Biochemist: The target is a restriction endonuclease type IV Mrr domain-containing protein from a Candidatus Bathyarchaeota archaeon.

Target sequence: MISKEESPETPRELEEDLRKIIADMLSIFRFQIEISKEIQGRSGIMHEVDIVAEKKDDHSPTRLLIKCKSLMEETFLRLDEVLCFWAQLFDASADRGVIVTTCKVSEPAIKFAEHHQILILTARRPTELRYKILESELFQPKMN

Starting nanobody, numbered sequentially along its chain: EVQLVESGGGLVQAGGSLRLSCVASGITISDSVLAWYRQPPGNERDWVATIYKDEKFYADSVKGRFTVSRDNAKNTLYLQMNSLEPEDTATYYCWDAWNKIWGQGTLVTVSS

Predicted complex (target, then binder):
């Protein structure tokens, strides 16, 4: 009766599901996607990134770095995770960062991310992520 | 030359229905990522629904009441709106993500 797909998912399995979903959505919107890439920062240090997404328009390229994170139940995504990602964004010359997580996010982490325009997408289950992405500012065109 | 033109807006009583149309000219919308957005008076533009191929996505606030669809032969995107509420009052816009073009908007007013 119970299949492998009905078994409880580990944090690693949830992260893989999040990664696949956001990569698919970005590809649909014509971003070029690279998964689990090391990129060299301006400091010379190599950064491991879950997804690098680039979209080159007539005007200028847009480079997004995406971090997918899932933790044990009742664990919060804390400020230190956001601080580390923020430093990666600066060193890697990214235009914007996105954190995708199944976790609740601590208030300090939310506040810091909002101030620095890091988008946090929270989806309790990976199946909800598509809706969260479409609701988000990630694909909303700017008003002119 | 290239444009999206919405129509079908108007005044309707709460509980009523409207069907919005978005006709494309100068471009083909058959394979694109198409969406409806709405801007309530004095507020920012909110996402309503998206269609890509056979996949359809809806905001929580409209799920079960609104249906997005398209007719490739007519190069037209539709939004069927049922069980309308006063909170649905807004200017509705269609958006073609691949061609990066907005429609002009059509006003929907739902009276209580």

Structural biologist: Every structure and binding outcome here comes from computed models of the complex, not from measurement.

Biochemist: The first candidate carries T50→S and A59→I in the binder's CDR2. Tell me what they do to predicted affinity.

Structural biologist: The starting design has no reliable pose, so neither original residue has known contacts. The pair lowers predicted affinity. The candidate's placement is also uncertain, and the starting design remains our template, the best so far.

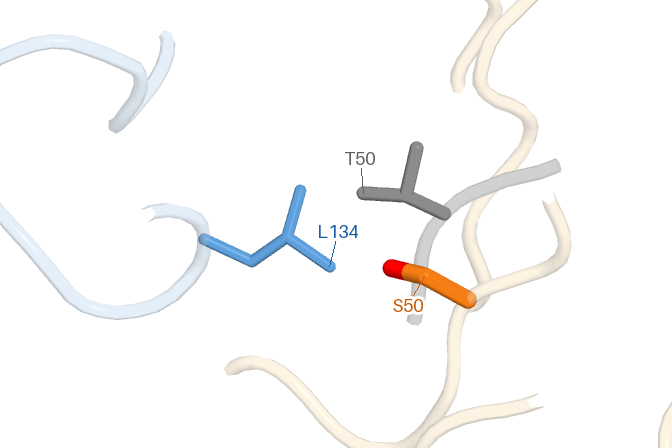
T50→S beside the target's L134, with the old side chain gray, the new one orange and target residues blue. Throughout, dashed lines are the polar contacts of just the one model drawn; the text counts only contacts that most of the models share.

Biochemist: If we introduce Y52→Q and F57→L, also in CDR2 and without known partners, should we expect improvement?

Structural biologist: No, expect a decline. Two aromatic rings are gone, but with neither complex reliably placed, contacts can't explain the result.

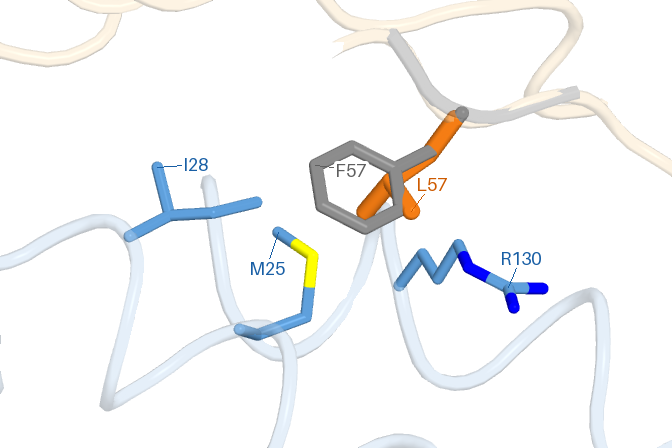
F57→L with the target's M25, I28 and R130, the old binder laid onto the new pose.

Biochemist: What is your verdict on Y58→D in CDR2 with W98→D in CDR3: a help, a hindrance or neither?

Structural biologist: Their original contacts are likewise unknown. The pair is a predicted hindrance. Two aromatics become acids, the pose stays unresolved, and I can't separate their effects.

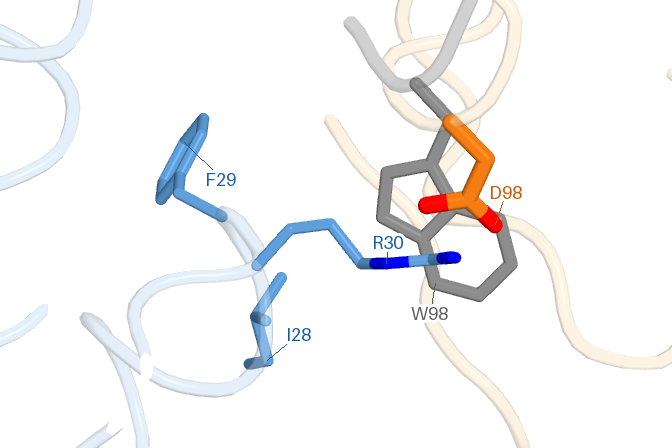
W98→D with the target's I28, F29 and R30.

Biochemist: Is binding gained or reduced with V33→I in CDR1 and T50→H, again at sites with no assigned contacts?

Structural biologist: Reduced, in the prediction. Both side chains grow, but there is no dependable pose in which to judge their fit.

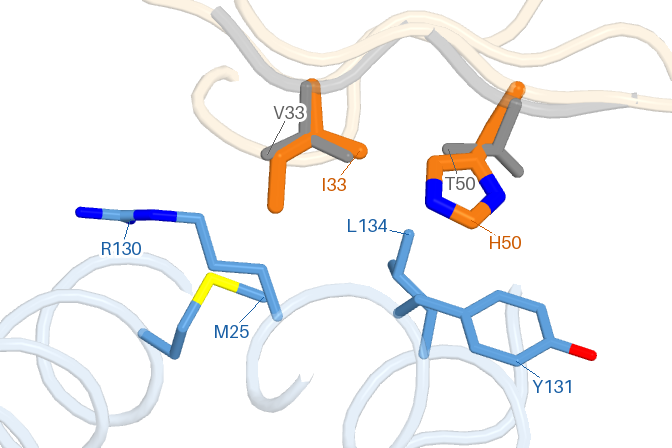
V33→I and T50→H with the target's M25, R130, Y131 and L134, the old binder laid onto the new pose.

Biochemist: Tell me what Y52→G and F57→I do, still from the unplaced starting design.

Structural biologist: They lower predicted affinity. Glycine removes a side chain and isoleucine replaces a flat ring with a branched shape, though no trustworthy interface shows whether either matters.

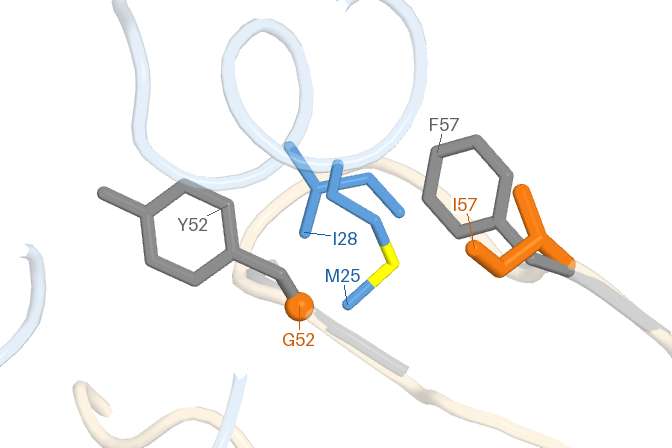
F57→I and Y52→G with the target's M25 and I28, the old binder laid onto the new pose.

Biochemist: Should we expect improvement from Y52→H with W95→T in CDR3, neither site having an established partner?

Structural biologist: Yes, a large improvement is expected, and the binder now has a credible pose. H52 rests against the target's helical I28, while T95 only grazes its P141. Smaller side chains may let the surfaces meet, though neither substitution can take the credit alone. This becomes the template.

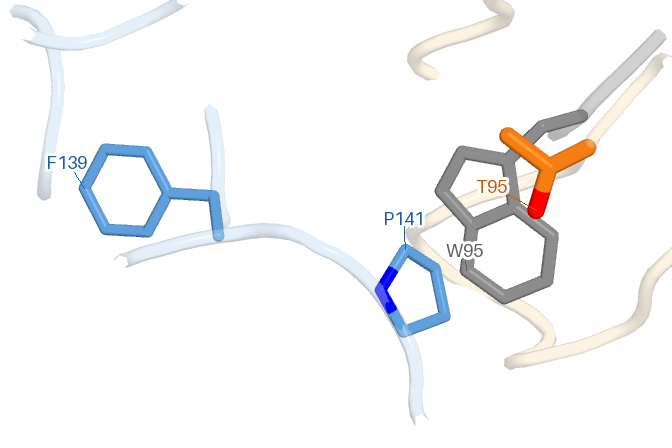
W95→T with the target's F139 and P141.

Biochemist: In that template, V33 touches the target's I28 and F29. The binder's W98 hydrogen-bonds to the I28 backbone and lies against target R30. Your verdict on V33→I with W98→E?

Structural biologist: A major predicted hindrance, and the pose becomes uncertain. An acid might seem suited to arginine, but glutamate probably can't replace tryptophan's broad surface and hydrogen-bond donor. The bulkier isoleucine may also contribute.

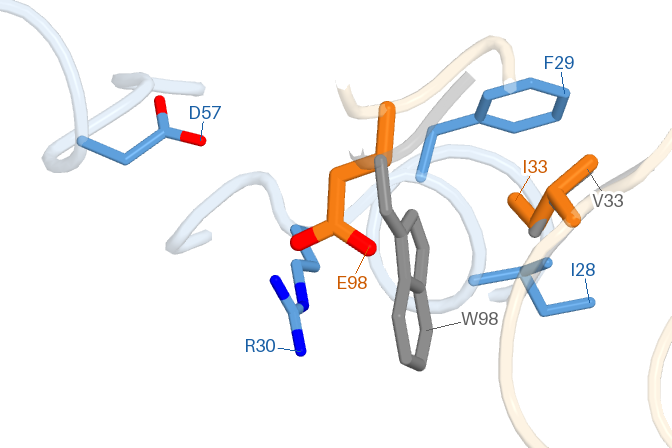
W98→E and V33→I with the target's I28, F29, R30 and D57, the variant laid onto the earlier design's pose.

Biochemist: Is binding gained or reduced with H52→V alone, at the contact with the target's I28?

Structural biologist: Sharply reduced, by prediction, with no convincing pose left. Hydrophobicity alone evidently isn't enough beside I28. Histidine's compact, flat ring may fit in a way valine can't. H52 stays.

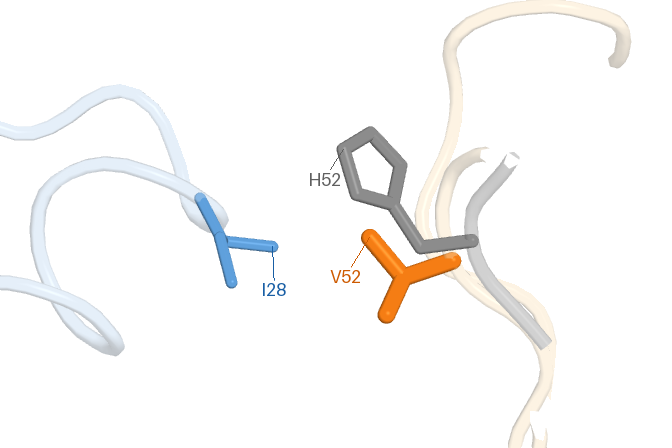
H52→V beside the target's I28.

Biochemist: V33 and CDR3's A97 both touch the target's F29. Tell me what V33→F with A97→S does.

Structural biologist: It greatly lowers predicted affinity, and the binder can't be placed reliably. Phenylalanine may crowd position 33, or serine's hydroxyl may sit poorly against a nonpolar ring.

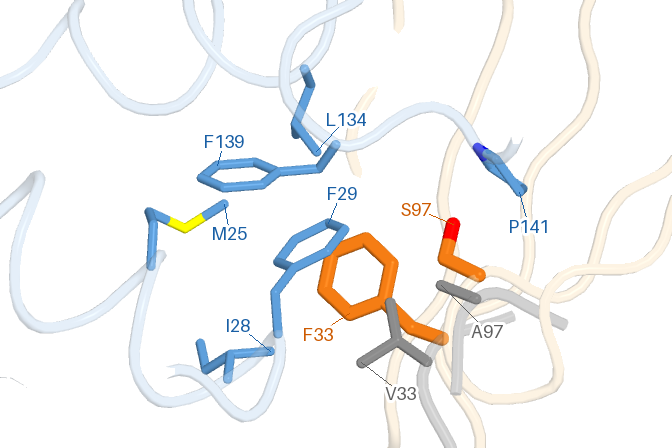
V33→F and A97→S with target residues including I28, F29, L134 and F139.

Biochemist: What about A97→L beside the target's F29, with W98→F at its I28 and R30? Should the binder improve?

Structural biologist: No, expect a steep decline and loss of the defined pose. Phenylalanine keeps a ring at 98 but has no side-chain hydrogen-bond donor, which could matter. Leucine may also be the wrong shape at 97.

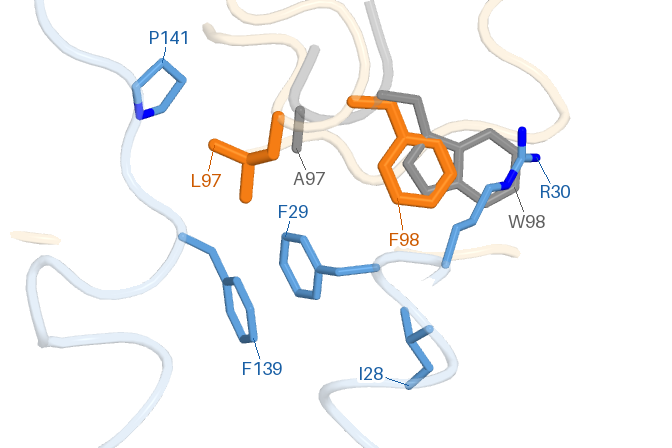
W98→F and A97→L with the target's I28, F29, R30, F139 and P141.

Biochemist: The binder's F57 lies along the target's helical R130, Y131 and L134, while its Y58 only brushes Y131. How do you judge F57→Y with Y58→D?

Structural biologist: A predicted help, and both enter the template. Y57 keeps the same three partners and D58 still skims Y131, so contacts don't explain the gain. Tyrosine retains the ring and adds a hydroxyl that might suit this partly polar patch. Y58→D fared poorly alongside W98→D, so its companion or the template evidently matters.

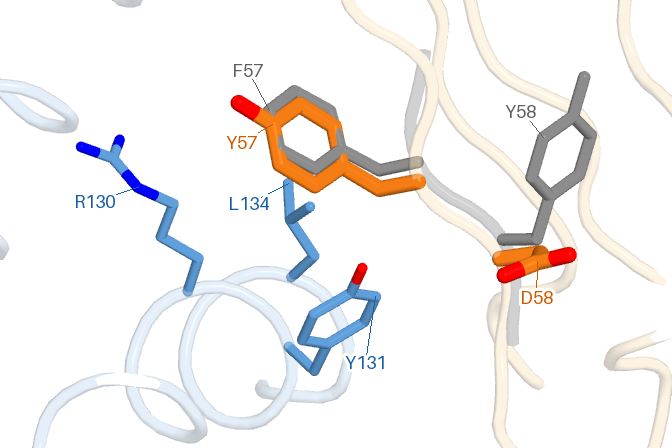
F57→Y and Y58→D with the target's R130, Y131 and L134.

Biochemist: T95 now sits against the target's P141, and W98 still engages its I28 and R30. Is binding gained or reduced with T95→W and W98→D?

Structural biologist: Heavily reduced in the model, with no secure pose. Restoring tryptophan at 95 may crowd the target's loop, and an acid at 98 again gives up the aromatic surface. Either could be responsible.

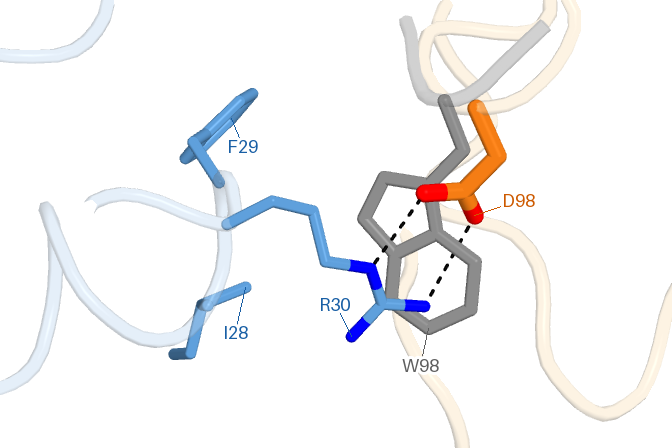
W98→D with the target's I28, F29 and R30.

Biochemist: T50 touches the target's L134, and Y57 covers its R130, Y131 and L134. Tell me what T50→K with Y57→T does.

Structural biologist: It lowers predicted affinity severely and leaves the placement unresolved. Lysine would bring a charge toward a leucine, while threonine is probably too small to span three residues of the helix.

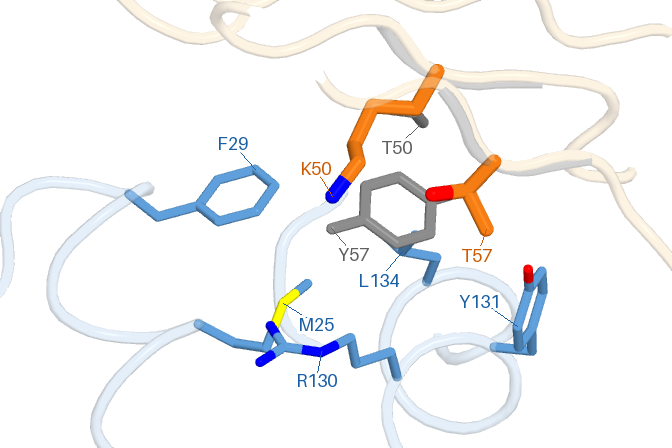
Y57→T and T50→K with target residues including R130, Y131 and L134, the variant laid onto the earlier design's pose.

Biochemist: If we introduce W98→Y alone, where the indole meets the target's I28 backbone and R30, should we expect improvement?

Structural biologist: Yes, improvement is expected, and Y98 joins the template. It keeps both the hydrogen bond and the packing against R30. Tyrosine and tryptophan each combine a ring with a donor, unlike aspartate, glutamate or phenylalanine, which suggests the site wants both. The contacts don't show why tyrosine does better.

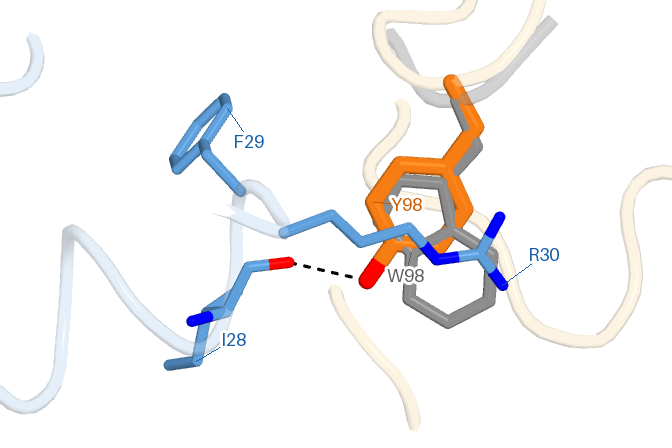
W98→Y with the target's I28, F29 and R30.

Biochemist: Alongside those Y98 contacts, CDR3's K100 forms a salt bridge with the target's D57 but lies near its positively charged K55. Your verdict on Y98→L with K100→I?

Structural biologist: A serious predicted hindrance, with no dependable pose. Any relief of repulsion from K55 is probably outweighed by losing the salt bridge, the ring and donor at 98, or both.

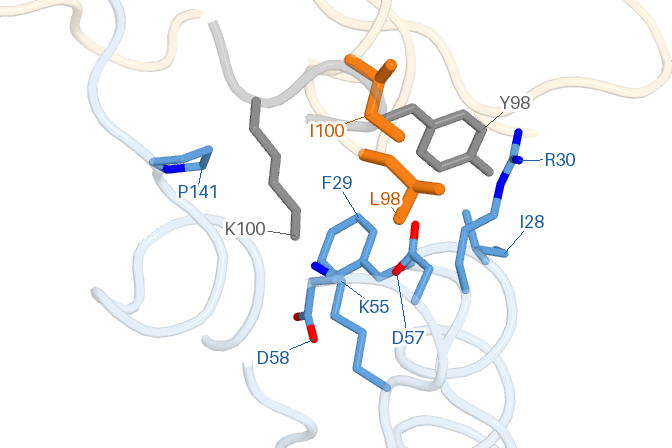
Y98→L and K100→I with target residues including I28, R30, K55 and D57.

Biochemist: In the current template, V33 and A97 each contact the target's F29. Is binding gained or reduced with V33→P and A97→F?

Structural biologist: Gained, according to the prediction, and both are carried forward. P33 stays against F29, while F97 reaches the target's F29, F139 and P141. The new ring plausibly fills a hydrophobic space between helix and loop, and compact proline may steady CDR1. Their shares can't be separated.

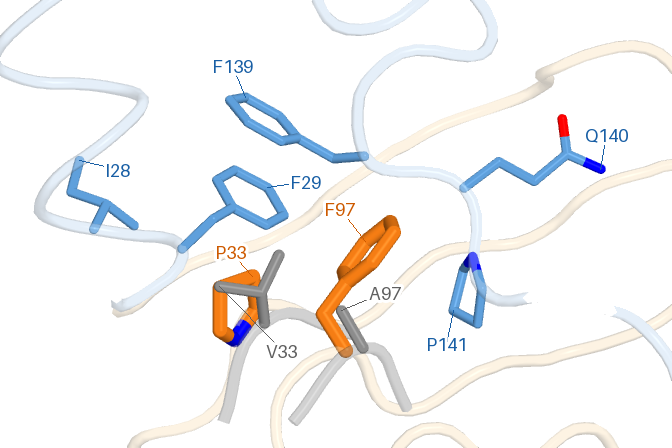
A97→F and V33→P with the target's I28, F29, F139, Q140 and P141.

Biochemist: The binder's D58 is at the fringe of the target's Y131, and F97 has those three partners. Tell me what D58→I with F97→I does.

Structural biologist: It lowers predicted affinity substantially. I58 remains marginal. I97 keeps the target's F29 and P141 but misses F139, and the binder's P33 loses its contact with F29. That suggests the aromatic ring holds this cluster together, consistent with the poor showing of the leucine and serine candidates, though position 58 may contribute. The template stands.

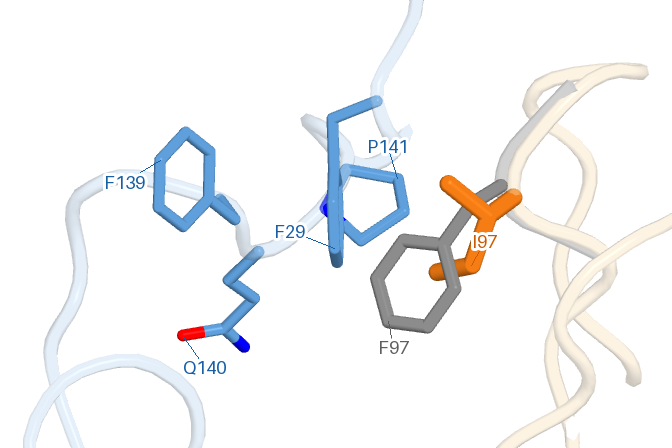
F97→I with the target's F29, F139, Q140 and P141.

Biochemist: Which design is best overall?

Structural biologist: The one carrying V33→P, Y52→H, F57→Y, Y58→D, W95→T, A97→F and W98→Y. It has a confidently modelled interface and is predicted to bind far better than the starting design.

Its sequence: EVQLVESGGGLVQAGGSLRLSCVASGITISDSPLAWYRQPPGNERDWVATIHKDEKYDADSVKGRFTVSRDNAKNTLYLQMNSLEPEDTATYYCTDFYNKIWGQGTLVTVSS

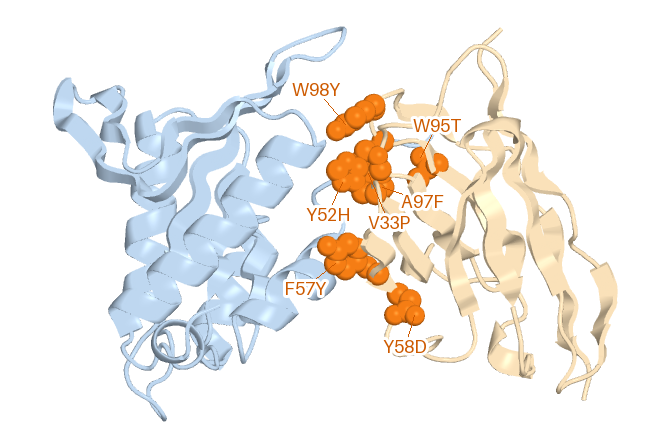
The whole final complex, target pale blue and binder pale orange, with side chains that differ from the start as orange spheres.

Biochemist: What does this target want from a binder?

Structural biologist: The predictions favor rings against its hydrophobic patches. Around the target's I28 and F29, that means histidine at binder position 52, a compact residue such as proline at 33, and phenylalanine at 97, which also reaches target F139 and P141. Position 98 favors a ring with a hydrogen-bond donor, preferably tyrosine, for the target's I28 backbone and R30.

Along the target's R130 to E135 helix, the favored design uses Y57, a small uncharged T50 and framework W47. Framework Y37, R45 and W102 meet the target's Q140 to M143 loop, with W102 hydrogen-bonding to the backbone of P141 and K142, although these framework positions are never varied. The binder's K100 remains near target K55 without its earlier salt bridge, so its value is uncertain.

The models argue against valine at 52. With less certainty, because the changes come in pairs, they also disfavor acids or donor-free side chains at 98, nonaromatic replacements at 57 and 97, lysine at 50, and extra bulk at 33 or 95.